Client: The target is the DUF1934 domain-containing protein from Candidatus Faeciplasma, possibly just one domain of it.

Target sequence: MRDAIISIKSIQTSGEETDTTEIITEGQYVIVSFDGSLLIRYNETEATGYDGSTTTVNVIDGKWLKMIRTGSSEAELLVELDKKNYCHYNTPFGSLTMGVSAEKVEASYSDEGAHVLAEYIIDVNSLLVGKYSLKIDVRPV

Starting 82-residue minibinder: KVIIRRKRKGGERLKNIFEVLKLFRKVMKEPDEEDKEELKKRLKNLSPKEVFDVIVYYVFGPGIAEGVDDDLDEQEIEEEKQ

This is the structural model for those sequences.
């Protein structure tokens, strides 16, 4: 994998309120030779709230984005165009299943860096709905 | 070196959600029965939409460092030096 500066900007809207976060961190990326996907990896920190965790993003332009956090905090998100996916989480209070519907999965990447944009909707039973935007920029060092 | 910038445009509702989120993260990292009972009580006082928001922020959102006030526009944190 190649060393890079990774910028992650996320926008989450809940009613009239908006939360925007930008994280600029060191990490790595590679273009996976056997499937042509982009793979991005960075460590989380105490400031991000997930210290002791590593986040991996894997994406194919116009198809899907998968985000996995491993270590002290575990999470998985699959955003796939033309297919609704479900995420399952066990909590101390029970299990939760959330639906993920992709509106946009765009990526451009080369040995000169990468740009990723995903827009998606998360729901529970199609009743509790949220809209999200994730933008990732990768600049090799 | 890590640089983090956060900007929240929200009212009392988002502050309440992030307070519950901080407790949720604590319980998931270091389970404690008193904290679990407090979390359960706080979740019962949230609407179903607010509970959904807490879980989505926990799972998918970049976290907010504990003690960060949403009246601050940006915060930079350097973690590579001793």
């Amino acid at each position: 994998m190649r060393d890079a500066i990774i910028s992650i900007k996320s926008i989450q809207t809940s009613g009239e309120e908006t939360d925007t976060t930008e994280i600029i961190t060191e990490g790595q990326y590679v273009i996976v030779s056997f499937d042509g996907s982009l793979l991005i990896r960075y460590n989380e920190t105490e400031a991000t709230g997930y210290d002791g965790s590593t986040t991996t993003v894997n994406v194919i332009d116009g198809k899907w984005l998968k985000m996995i956090r491993t270590g002290s905090s575990e999470a998985e998100l699959l955003v796939e165009l033309d297919k609704k996916n479900y995420c399952h989480y066990n909590t101390p209070f029970g299990s939760l299943t959330m639906g993920v519907s992709a509106e946009k999965v765009e990526a451009s990447y080369s040995d000169e860096g990468a740009h990723v944009l995903a827009e998606y909707i998360i729901d529970v039973n199609s009743l509790l709905v949220g809209k999200y935007s994730l933008k990732i920029d990768v600049r090799p060092v | 070196k890590v640089i983090i910038r956060r900007k929240r445009k929200g009212g009392e509702r988002l502050k309440n959600i992030f307070e519950v989120l901080k407790l949720f993260r604590k319980v998931m990292k270091e389970p404690d029965e008193e904290d679990k009972e407090e979390l359960k009580k706080r979740l019962k006082n949230l609407s179903p939409k607010e509970v959904f928001d807490v879980i989505v922020y926990y799972v998918f959102g970049p976290g907010i460092a504990e003690g960060v006030d949403d009246d601050l526009d940006e915060q930079e944190i350097e973690e590579e030096k001793q």

What is the site like?

Consultant: It is mostly strands, including the target's acidic, threonine-rich stretch from Glu17 to Glu26, with a short helix at Glu46 to Thr48 and nonpolar residues such as Leu96, Met98 and Val129. Every structure and binding effect here is inferred by computation, not observed. The starting binder has no reliable pose. It is the first parent, and only a design that improves on the parent succeeds it.

Client: Do arginine 6 to isoleucine and aspartate 53 to proline together make a better or worse binder?

Consultant: A worse one, by prediction. Neither design docks convincingly, so contacts cannot explain it. Proline may disturb the binder's third helix, but the replacements cannot be judged separately.

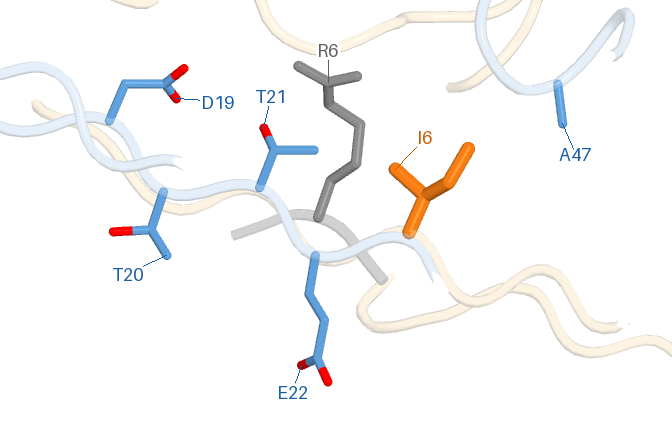
Arginine 6 to isoleucine near target Asp19, Thr20 and Thr21, with the old side chain gray, the new one orange and target residues blue. Here and below, any dashes link polar atoms that lie close in one sampled model; the discussion ignores those that don't recur across predictions.

Client: Up, down or flat: binding after isoleucine 3 to methionine?

Consultant: Flat, as modelled. One nonpolar side chain succeeds another in the binder's first strand, and the pose remains uncertain. The parent stays.

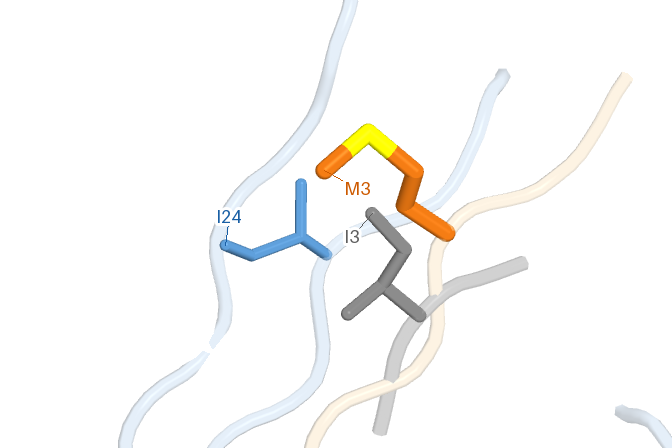
Isoleucine 3 to methionine beside target Ile24.

Client: Would proline 62 to lysine tighten or loosen the grip?

Consultant: It is predicted to tighten it greatly. A credible pose appears, in which this loop lysine lies against the target's Ile23 and forms a salt bridge with Glu44, despite the like charge of nearby Arg69. Lysine's hydrocarbon stem and charged tip seem to suit this mixed patch. This design becomes the parent.

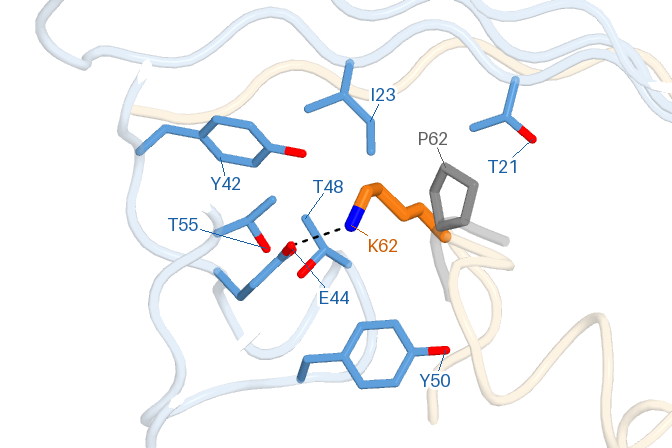
Proline 62 to lysine among target Ile23, Tyr42 and Glu44.

Client: Is binding impaired by glycine 61 to phenylalanine?

Consultant: Yes, severely, in the prediction. The backbone of the binder's Gly61 hydrogen-bonds to target Tyr50, whereas phenylalanine leaves no dependable pose. The loop probably needs glycine's small size or flexibility.

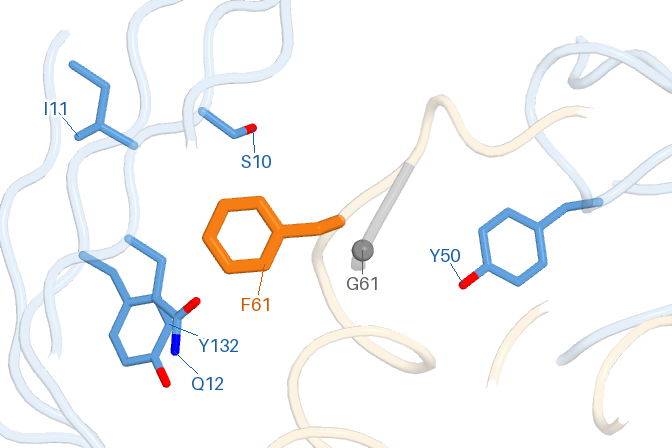
Glycine 61 to phenylalanine near target Gln12, Tyr50 and Tyr132.

Client: Is the effect of glycine 63 to arginine on affinity positive, negative or null?

Consultant: The computed effect is strongly negative. Gly63, in the same binder loop, pairs backbone to backbone with target Thr48. With arginine the pose becomes unreliable, perhaps because so close an approach leaves no room for a long side chain.

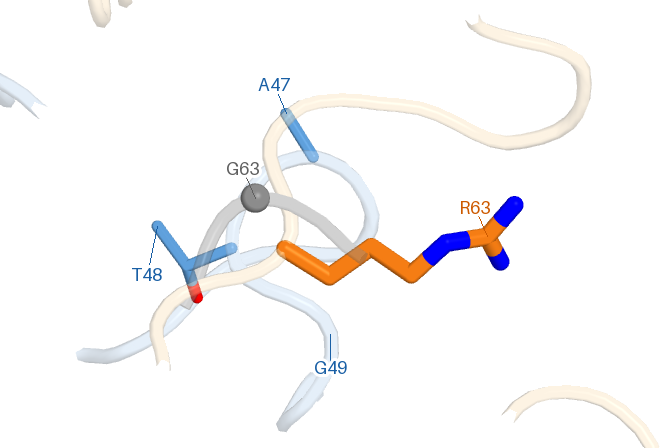
Glycine 63 to arginine beside target Ala47, Thr48 and Gly49.

Client: Does arginine 25 to serine make the binder stick better?

Consultant: No, predicted binding is much worse. From the binder's first helix, Arg25 rests on the target's Gly49 and Tyr50 and hydrogen-bonds to the tyrosine. Serine is presumably too short to do so, and no clear pose survives.

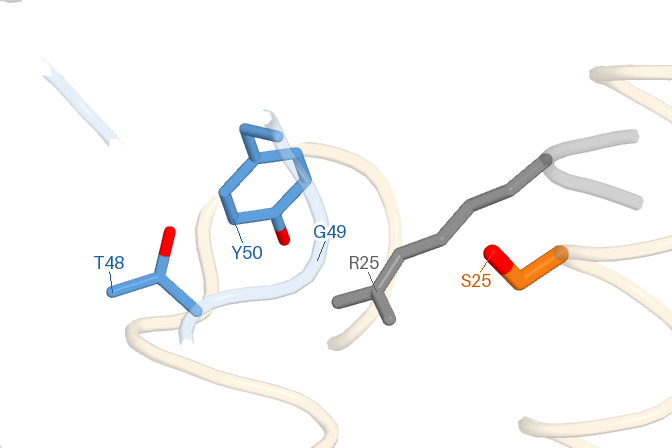
Arginine 25 to serine near target Gly49 and Tyr50.

Client: And arginine 25 to glutamate: a better or worse binder?

Consultant: A far worse one is expected, again without a trustworthy pose. Glutamate reverses the charge, but since neutral serine also fares badly, the likelier common cause is losing arginine's reach to target Gly49 and Tyr50.

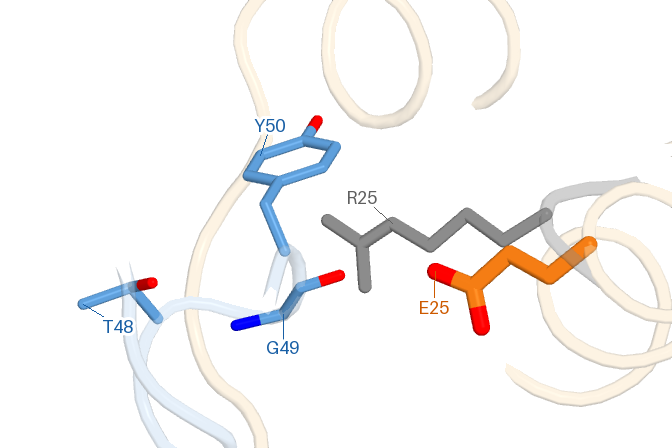
Arginine 25 to glutamate, overlaid on the parent's pose, near target Gly49 and Tyr50.

Client: After valine 59 to leucine, is binding up, down or flat?

Consultant: Up, in the model. This third-helix position keeps its backbone hydrogen bond to target Arg69 and its packing on Tyr89, but gives up Met98. The benefit may come from resettling nearby: binder Lys49 gains target Leu127, Phe52 gains Asn125, and Phe60's backbone bonds to Tyr50, although binder Arg25 stops packing there. Leu59 joins the parent.

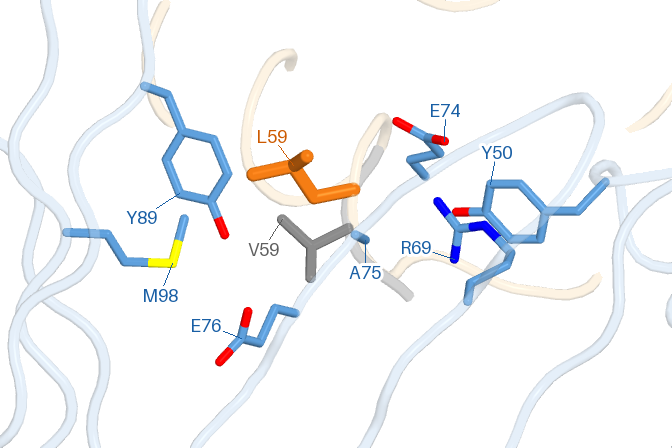
Valine 59 to leucine near target Arg69, Tyr89 and Met98.

Client: Does arginine 6 to alanine tighten the grip or loosen it?

Consultant: Neither, the prediction suggests. Both side chains merely graze the target's Thr20 and Thr21, so shortening this strand residue apparently costs little. The parent keeps arginine.

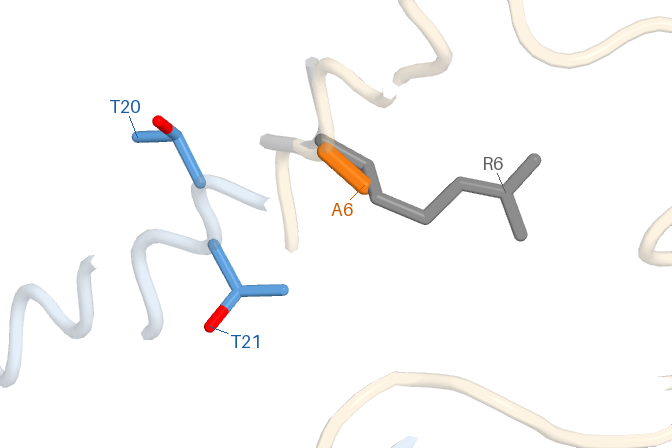
Arginine 6 to alanine beside target Thr20 and Thr21.

Client: Does leucine 14 to histidine impair binding?

Consultant: Yes, computed binding falls. In the first helix, histidine keeps leucine's contact with target Glu17 and even adds a hydrogen bond. However, binder Arg13 stops packing on Glu17, and binder Lys49 comes off target Leu127 and Val129. Those losses may outweigh the new bond and fresh contacts elsewhere.

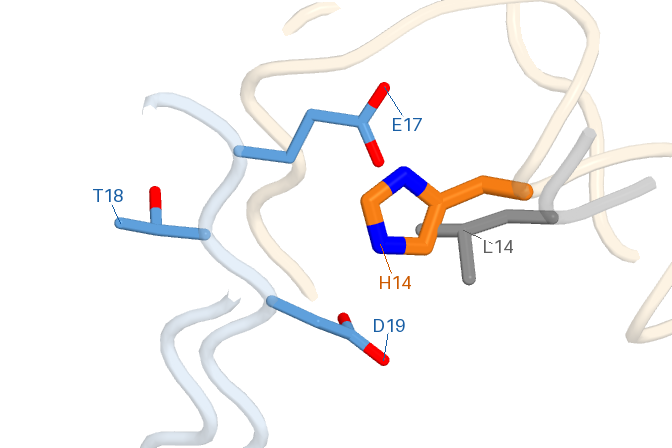
Leucine 14 to histidine near target Glu17, Thr18 and Asp19.

Client: Positive, negative or null for affinity: phenylalanine 24 to tyrosine?

Consultant: Essentially null, as predicted. Either ring, on the binder's first helix, leans on target Phe93, and tyrosine also reaches Pro92. Contacts along the binder's first strand reshuffle without evident gain. The hydroxyl seems tolerated, but the parent is unchanged.

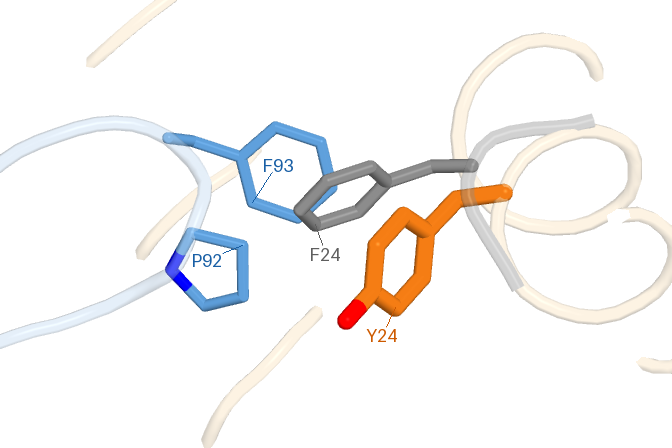
Phenylalanine 24 to tyrosine by target Pro92 and Phe93, with the parent overlaid on the new pose.

Client: Would the binder stick better with isoleucine 4 to tyrosine?

Consultant: No, modelled binding drops sharply. The strand's isoleucine nestles against target Ala47 and Thr48, while tyrosine lies on Thr21 instead. Binder Phe52 also loses target Leu96, and binder Phe60 and Glu79 lose hydrogen bonds. The ring is probably too bulky for isoleucine's niche.

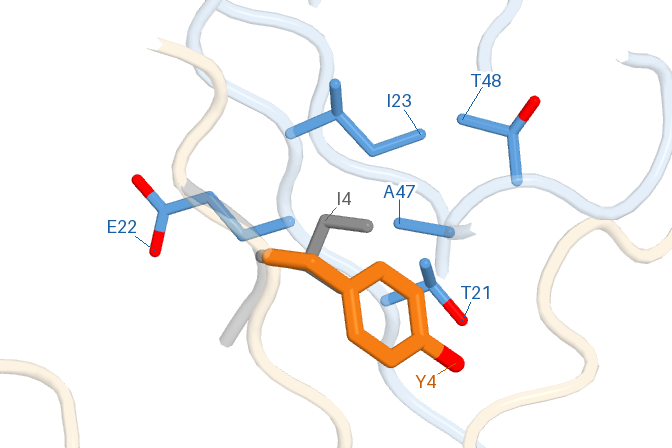
Isoleucine 4 to tyrosine among target Thr21, Ala47 and Thr48.

Client: Does leucine 14 to asparagine give a better or worse binder?

Consultant: Worse, by computation. Asparagine only brushes the target's Glu17 and Thr18. Binder Arg13 loses its salt bridge to Glu17, and Lys49 again leaves target Leu127 and Val129. Taken with histidine, this suggests that nonpolar, helix-friendly leucine helps position its neighbours.

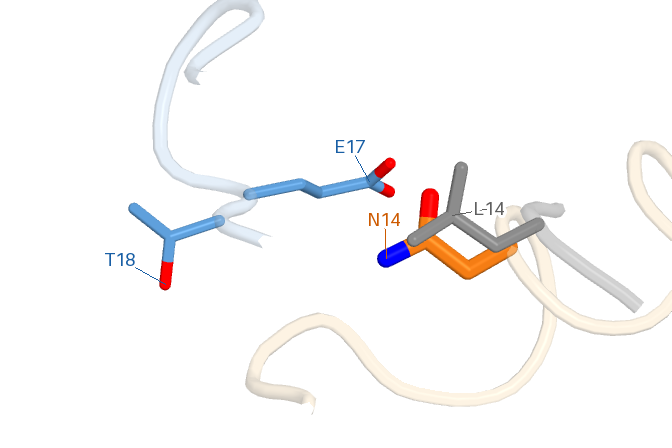
Leucine 14 to asparagine beside target Glu17 and Thr18.

Client: Up, down or flat with arginine 13 to leucine plus lysine 49 to phenylalanine?

Consultant: Far down in the prediction, with no convincing pose. In the parent, Arg13 salt-bridges target Glu17, while Lys49, in the third helix, hydrogen-bonds to target Ser14 and the Val129 backbone and lies along Leu127 and Val129. Nonpolar side chains cannot supply those bonds, though either replacement could be responsible.

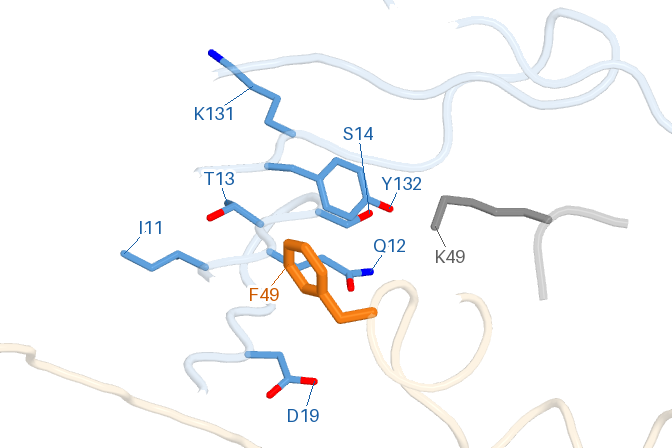
Lysine 49 to phenylalanine, overlaid on the parent's pose, near target Gln12, Ser14 and Tyr132.

Client: Would valine 56 to alanine tighten or loosen the hold?

Consultant: It is expected to loosen it greatly. Valine fits from the third helix against the target's Ile122, Val129 and Tyr132; alanine just skims Met98, Val129 and Tyr132. It likely leaves this hydrophobic patch underfilled, and binder Phe24, Lys49 and Phe52 lose contacts too.

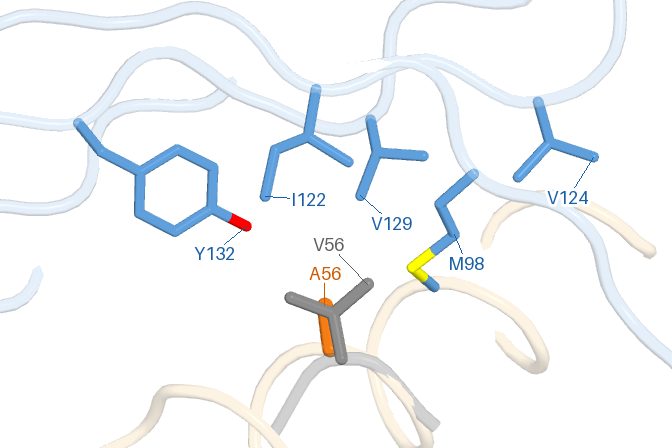
Valine 56 to alanine among target Ile122, Val129 and Tyr132.

Client: Is binding impaired by arginine 25 to serine together with phenylalanine 52 to leucine?

Consultant: Yes, the model has it impaired. Ser25 makes no lasting contact, where arginine touches target Gly49. In the third helix, Leu52 keeps the target's Leu96, Val124 and Leu127 but misses Asn125, and binder Phe60 loses its bond to Tyr50. Serine alone hurts an earlier parent, so leucine's own effect is unclear.

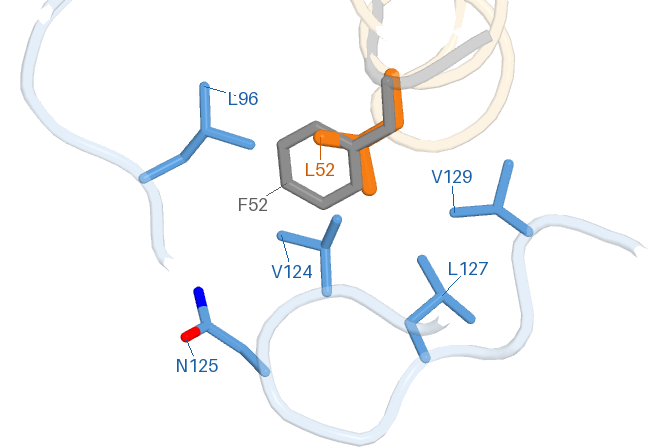
Phenylalanine 52 to leucine near target Leu96, Val124, Asn125 and Leu127.

Client: Are lysine 62 to proline and glutamate 79 to leucine jointly positive, negative or null?

Consultant: Strongly negative for predicted affinity. Proline merely rests on target Thr21, giving up lysine's hydrogen bonds to Thr21 and Tyr42, its Ile23 packing and its Glu44 salt bridge. Leu79, in the second strand, still touches target Ala47 but loses glutamate's hydrogen bonds to Thr45 and the backbone of Glu46 and Ala47. Lysine's earlier gain makes proline a suspect, though leucine may contribute.

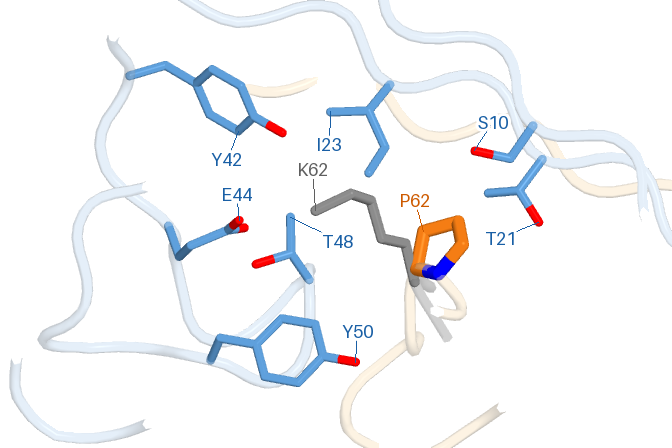
Lysine 62 to proline among target Thr21, Ile23, Tyr42 and Glu44.

Client: Do phenylalanine 52 to tyrosine and alanine 65 to threonine make the binder stick better?

Consultant: Yes, predicted binding improves. Tyr52 keeps the ring's packing on target Leu96, Val124, Asn125 and Leu127 and adds a hydrogen bond to Asn125. Loop residue Thr65 touches target Ala47, as alanine does. Binder Arg6 takes over the salt bridge to target Asp19 from Arg8, and binder Arg25 leaves target Gly49. The hydroxyl is a plausible cause, but neither replacement is tested alone. Both are carried forward.

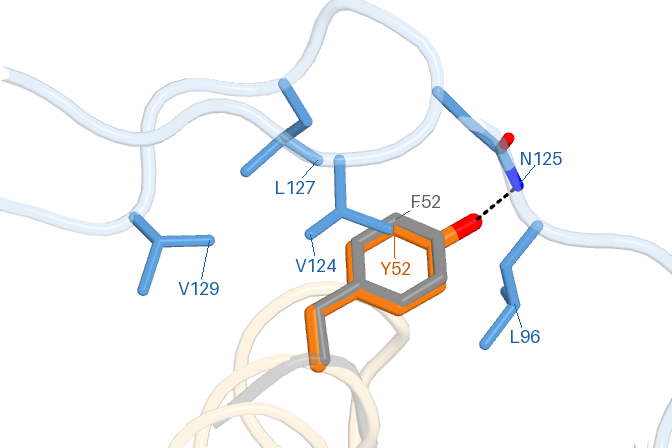
Phenylalanine 52 to tyrosine near target Leu96, Val124, Asn125 and Leu127.

Client: Which design is best overall?

Consultant: That last one, with Tyr52, Leu59, Lys62 and Thr65. It has a well-defined modelled interface and is predicted to bind far better than the start.

Its sequence: KVIIRRKRKGGERLKNIFEVLKLFRKVMKEPDEEDKEELKKRLKNLSPKEVYDVIVYYLFGKGITEGVDDDLDEQEIEEEKQ

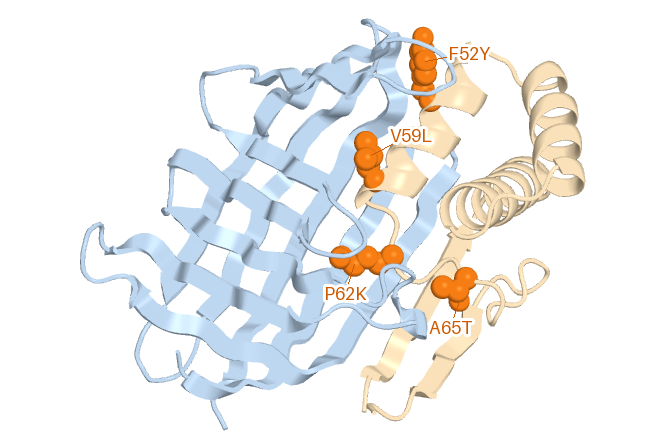
The final complex, with the target pale blue, the binder pale orange and side chains that differ from the start as orange spheres.

Client: What does this target want from a binder?

Consultant: The predictions favor a binder strand pairing its backbone with target Thr18 to Ile24, with compact Ile4 against Ala47 and Thr48. They favor a loop with Lys62 reaching target Glu44, flanked by glycines whose backbones meet Tyr50 and Thr48. The third helix should cover the target's hydrophobic patch with Val56, Leu59, Phe60 and a ring at 52, plausibly tyrosine.

Around the edges, they favor keeping binder Leu14 and the polar contacts of Arg13, Lys49 and Glu79, though those three are only changed in paired replacements. Binder Arg25 matters in an early parent, despite lacking a final contact, while positions 6 and 24 tolerate alanine and tyrosine respectively. The things to avoid are bulk at binder positions 4, 61 and 63, proline at 62, polar residues at 14, and shrinking Val56.